Researcher: The target is a DsrE family protein from Sphingosinicellaceae, possibly a single domain of it: MPGLLLIVTDTGGERFNAAMELAAATAALGRPVALLLRGPAILDLARKPVADALSTLHELGAHIAACQTAMATHHLAADQLPDGVEPLGMIAFLSGRSDWQTLLI

The starting design is a 94-residue minibinder: SKKKKSSEELLQEIRIKMLEKMEYLFNKNKKKFEKFVKKIKKSINDKEKLVEFLLEEFDIDEDVYEKLLELYEELKKSPKKAIKYFKLLFLLSQ

Where do they meet?

Modeller: On a mostly helical patch of the target, spanning Asn17 to Gly30 and Asp52 to Leu60, where alanines and leucines lie beside several acidic residues. The binder's helix 1 faces Ala28 and Leu29, while its helix 4 runs across both stretches. Every structure here, and every gain, loss or tie, is computed rather than measured. Each variant is compared with the parent sequence, the best design up to that point.

Researcher: Does L91I reduce the binder's predicted affinity for the target?

Modeller: No, it leaves it about as is. In helix 4, Leu91 only grazes the target's Asp52 and Thr56, while isoleucine rests against Asp52 and Ala53. Reshaping this hydrophobic side chain shifts its contacts without evident benefit, so leucine stays.

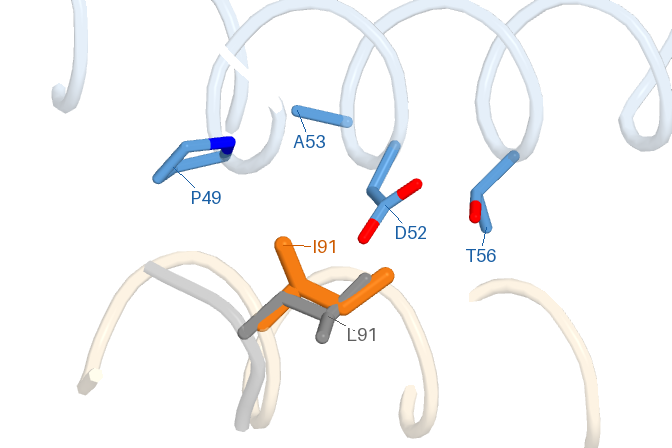
L91I near the target's Asp52, Ala53 and Thr56, with the old side chain gray, the new one orange and target residues blue. In every panel, a dashed line is a polar contact in that particular model; a bond that most other predictions lack is treated as absent in the text.

Researcher: Does the P79A variant hold on to the target more tightly?

Modeller: Seemingly yes, in the predictions. Neither proline nor alanine at this helix 4 position makes lasting contact with the target, so contacts don't explain the gain. Alanine may suit the local helix better. P79A joins the parent sequence.

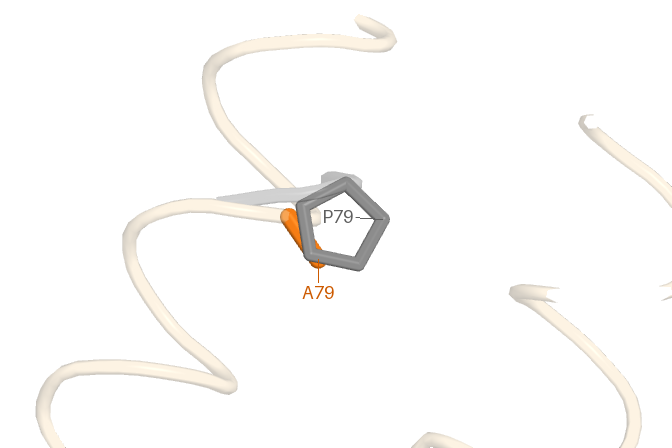
P79A, with no target residue near enough to be drawn.

Researcher: Any binding penalty from Y85K?

Modeller: None predicted, and no bonus either. Tyr85, in helix 4, covers the target's Ala24, Ala25 and Ala28. Lysine reaches the same alanines, presumably with its hydrocarbon stem, though the binder's Leu88 loses touch with Ala24. Tyrosine stays.

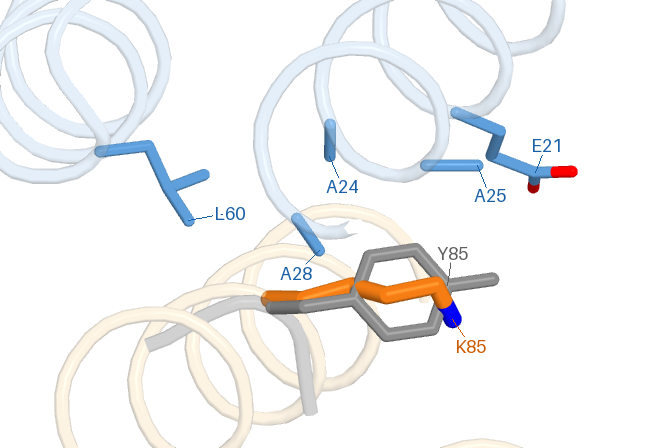
Y85K beside the target's Ala24, Ala25 and Ala28.

Researcher: Tighter or looser binding after L89K?

Modeller: Tighter, as modelled. Leu89 in helix 4 lies against the target's Glu21 but cannot complement its negative charge. Lysine forms a salt bridge with it, the likely source of the gain, and the binder's Tyr85 now touches Glu21 too. L89K is carried forward.

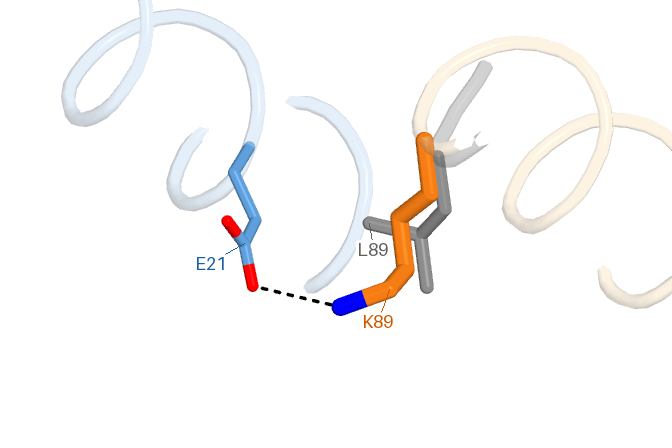
L89K next to the target's Glu21.

Researcher: If you tried Y85F in the binder, what outcome for binding would you anticipate?

Modeller: Essentially no predicted change. Phenylalanine sits against the target's Glu21, Ala24 and Ala25 just as tyrosine does, suggesting that the hydroxyl contributes little. The parent sequence keeps tyrosine.

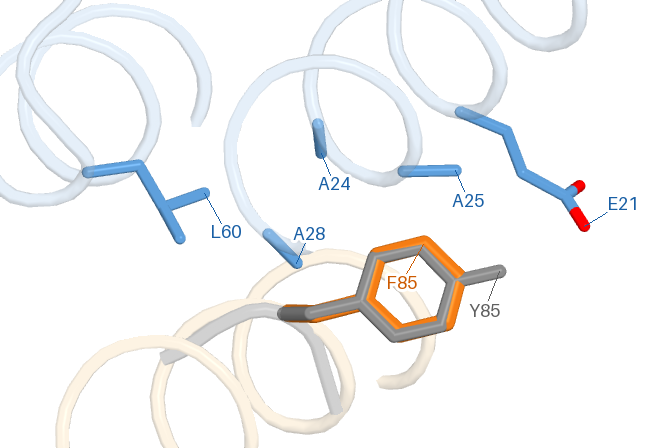
Y85F beside the target's Glu21, Ala24 and Ala25.

Researcher: Will the target be bound less tightly after Y85R?

Modeller: Yes, less tightly, by the computed result. Arginine keeps the target's Ala24 and picks up Ala28, but gives up tyrosine's contacts with Glu21 and Ala25. Lysine is tolerated here, albeit before L89K, so positive charge alone is a doubtful explanation. Arginine's broad polar tip may fit the alanines poorly. It is not kept.

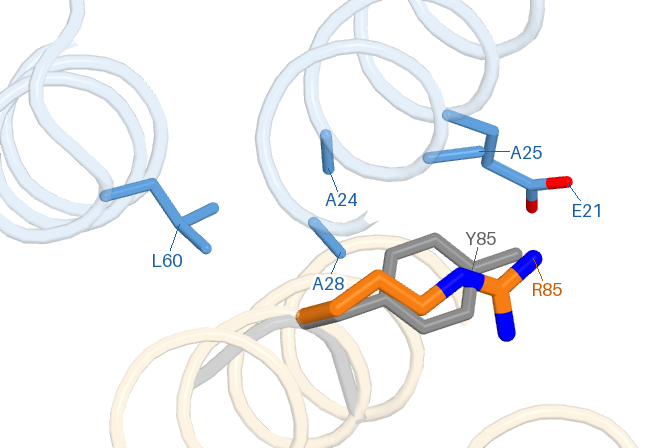
Y85R near the target's Glu21, Ala24, Ala25 and Ala28.

Researcher: Does R15L reduce the binder's affinity for the target?

Modeller: Yes, the predicted affinity falls sharply. Arg15 in helix 1 leans on the target's Leu29, whereas leucine only brushes Ala28. The binder's Leu19 also loses Ala28, and its Tyr85 loses Glu21. Arginine's reach may help seat the whole interface, and it stays.

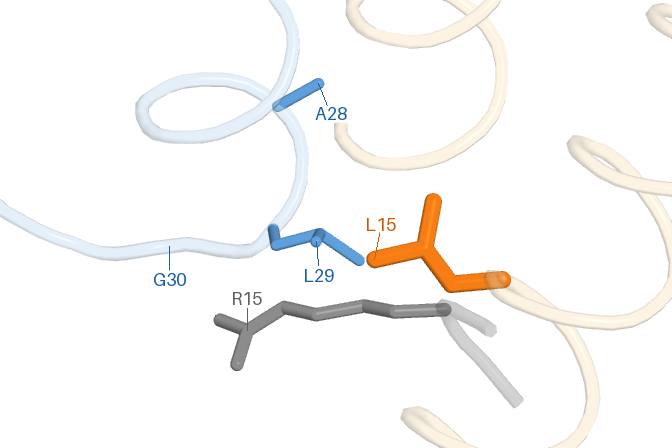
R15L by the target's Ala28, Leu29 and Gly30.

Researcher: Does the L91F variant hold on to the target more tightly?

Modeller: Seemingly not; its modelled grip stays similar. Like leucine in the current parent sequence, phenylalanine meets the target's Asp52. It adds Pro49, while the binder's Leu88 slips off Ala24. With isoleucine also neutral, this position appears to accept varied hydrophobic shapes. Leucine remains.

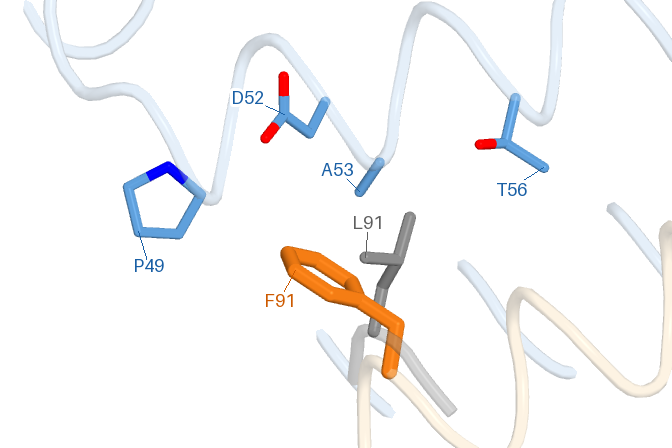
L91F near the target's Pro49 and Asp52.

Researcher: Any binding penalty from K87V?

Modeller: None is computed, nor any bonus. Lys87 in helix 4 just skims the target's Thr56 and Glu59. Valine settles against Thr56, but that small contact apparently adds little, and the mutation is left out.

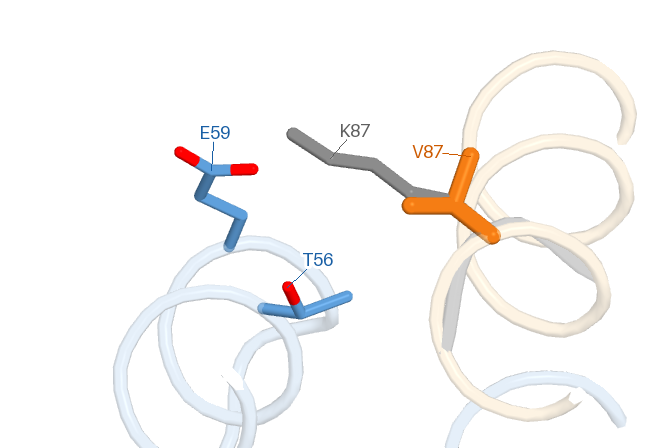
K87V beside the target's Thr56 and Glu59.

Researcher: Tighter or looser binding after Q12L?

Modeller: Neither, really, in the predictions. Gln12 in helix 1 hydrogen-bonds to the backbone of the target's Leu29. Leucine's side chain cannot do that and hardly reaches Leu29, so the bond looks dispensable in this variant. Glutamine is retained.

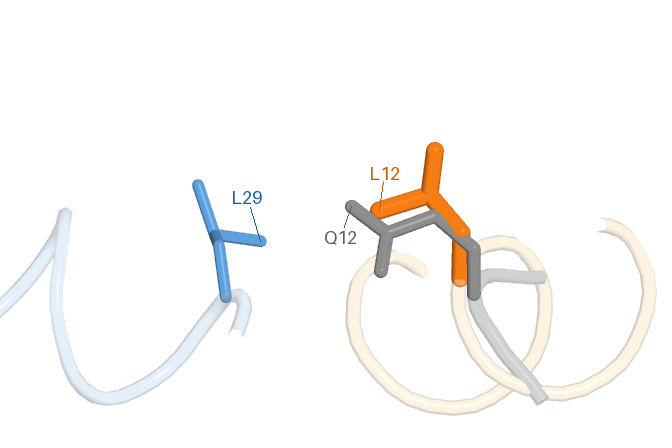
Q12L near the target's Leu29.

Researcher: What would you anticipate for binding with L19N?

Modeller: A large predicted decline. Leu19 in helix 1 nestles against the target's Ala28 and Leu29, while asparagine makes no lasting contact. The binder's Gln12 loses its hydrogen bond too, although Lys81 gains Ala28. A polar amide is probably a poor partner for these nonpolar side chains, so leucine stays.

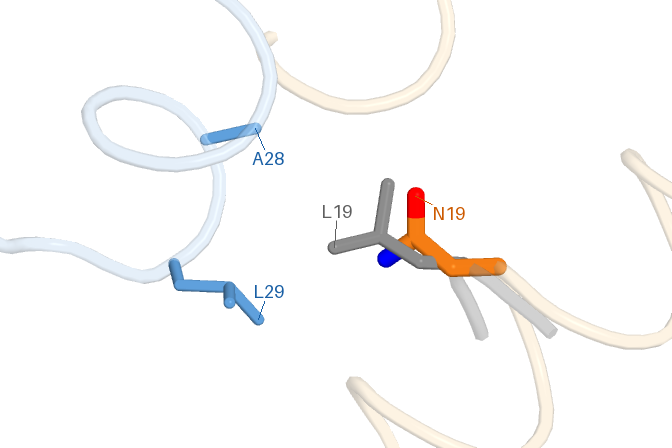
L19N facing the target's Ala28 and Leu29.

Researcher: Will the target be bound less tightly after Q12E?

Modeller: Yes, less tightly, as modelled. Glutamate loses the hydrogen bond to the target's Leu29 and finds no stable replacement, though the binder's Tyr85 gains Ala28. Leucine gives up that bond harmlessly, so the cost may come from placing a negative charge near the target's backbone oxygens. Q12E is discarded.

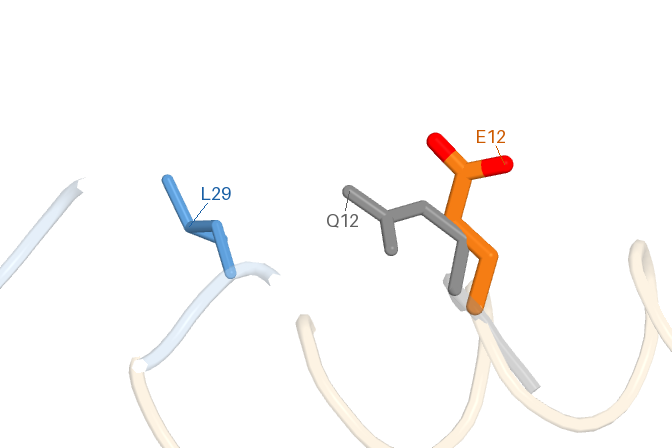
Q12E near the target's Leu29.

Researcher: Does R15E reduce the binder's affinity for the target?

Modeller: Yes, the prediction is much worse. Arginine rests on the target's Leu29, but with glutamate the binder has no reliable modelled placement, so there are no new contacts to interpret. Both replacements are shorter and lack the positive charge, and either feature could matter. Arg15 stays.

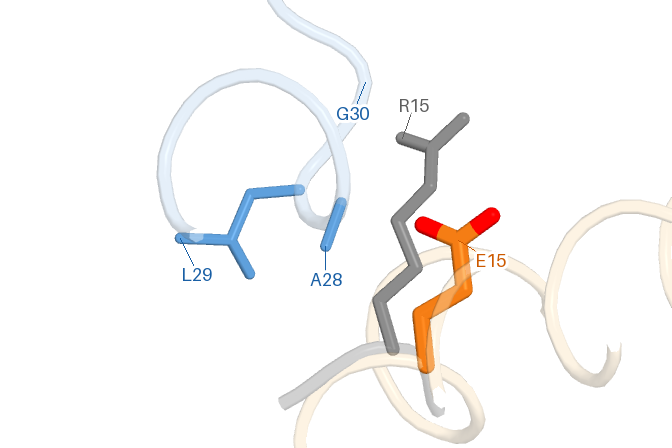
R15E by the target's Ala28, Leu29 and Gly30.

Researcher: Does the L92K variant hold on to the target more tightly?

Modeller: Seemingly not; its predicted grip loosens greatly. Leu92 in helix 4 fits against the target's Asn17, Met20 and Glu21, and with lysine it is unclear how the proteins would dock. Despite the nearby glutamate, this spot probably needs hydrophobic packing around Met20. Leucine is kept.

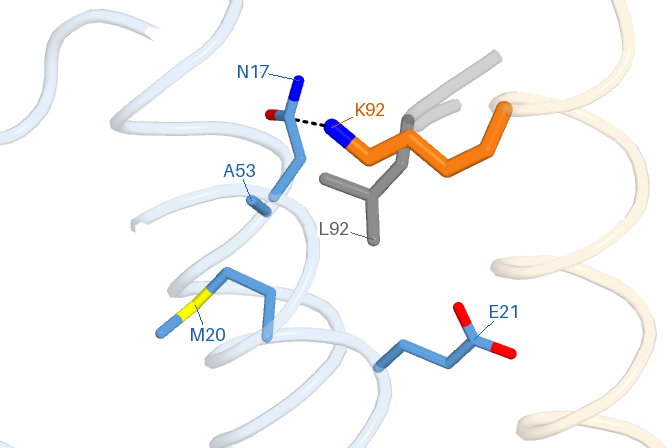
L92K near the target's Asn17, Met20 and Glu21.

Researcher: Any binding penalty from Q12H?

Modeller: Yes, a predicted penalty. Histidine trades glutamine's hydrogen bond for a glancing touch on the target's Leu29, and the binder's Tyr85 again gains Ala28. Leucine makes the same trade without cost, so contacts don't explain the difference. Perhaps a polar group is unfavorable here unless it finds a partner. Glutamine stays.

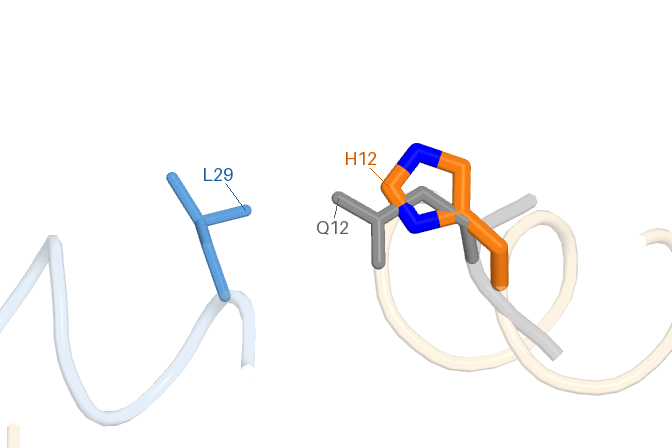
Q12H near the target's Leu29.

Researcher: Tighter or looser binding after K84M?

Modeller: Neither, really, as computed. Lys84 in helix 4 lies along the target's Glu59 and Leu60, forming a salt bridge with Glu59. Methionine sacrifices the bridge but touches both residues and adds Thr56. The extra packing may offset the lost charge pair. The mutation is not adopted.

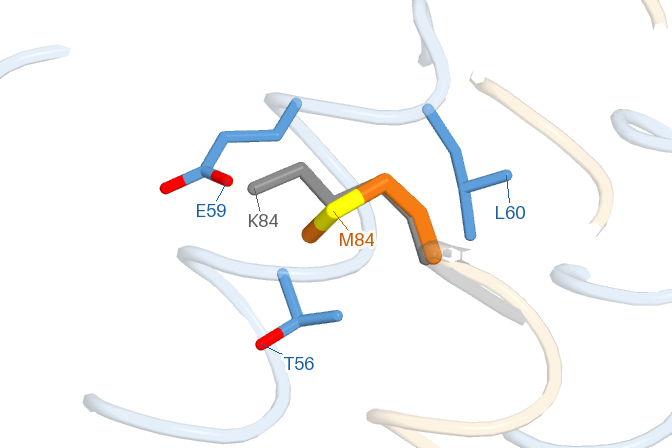
K84M beside the target's Thr56, Glu59 and Leu60.

Researcher: If you tried K84L, what outcome for binding would you anticipate?

Modeller: A predicted improvement. Leucine also gives up lysine's salt bridge and sits against the target's Thr56, Glu59 and Leu60. Those are methionine's partners too, so the contacts alone don't separate the two. Leucine's branched, less flexible side chain may fit more snugly. K84L enters the parent sequence.

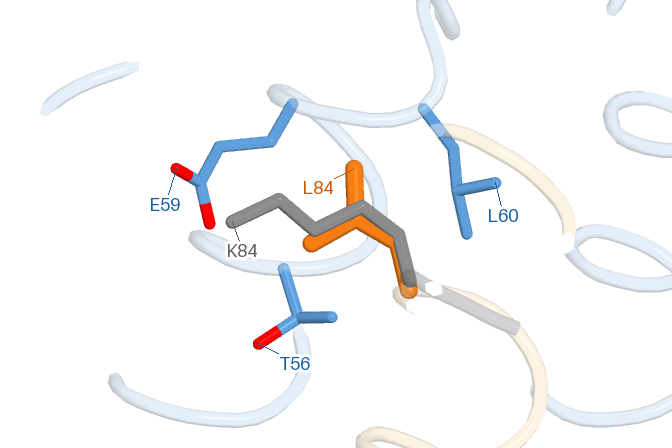
K84L beside the target's Thr56, Glu59 and Leu60.

Researcher: Which design comes out best overall?

Modeller: The one carrying P79A/K84L/L89K, predicted to bind far better than the starting design and with a confidently modelled interface: SKKKKSSEELLQEIRIKMLEKMEYLFNKNKKKFEKFVKKIKKSINDKEKLVEFLLEEFDIDEDVYEKLLELYEELKKSAKKAILYFKLKFLLSQ

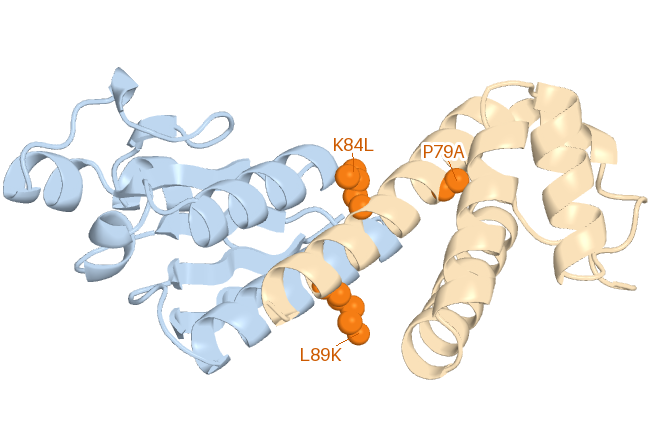
The whole final complex, with the target pale blue, the binder pale orange and side chains that differ from the start as orange spheres.

Researcher: So what does this target want from a binder?

Modeller: On the binder's helix 1, the predictions favor the long Arg15 and hydrophobic Leu19 against the target's Ala28 and Leu29. On helix 4, they favor Leu92 by Met20, Leu84 by Thr56 and Leu60, and Lys89 paired with Glu21. Ala79 helps without touching the target. The binder's Lys81 and Leu88 also line the interface, but no variant tests them.

Other binder positions have more freedom: tyrosine or phenylalanine at 85 (or lysine, tried only before L89K), leucine, isoleucine or phenylalanine at 91, lysine or valine at 87, and glutamine or leucine at 12. The predictions argue most strongly against leucine or glutamate at 15, asparagine at 19 and lysine at 92, and also against arginine at 85 and glutamate or histidine at 12. A nearby acidic residue on the target does not by itself call for a positive charge: lysine is favored at 89, but leucine at 84 and 92.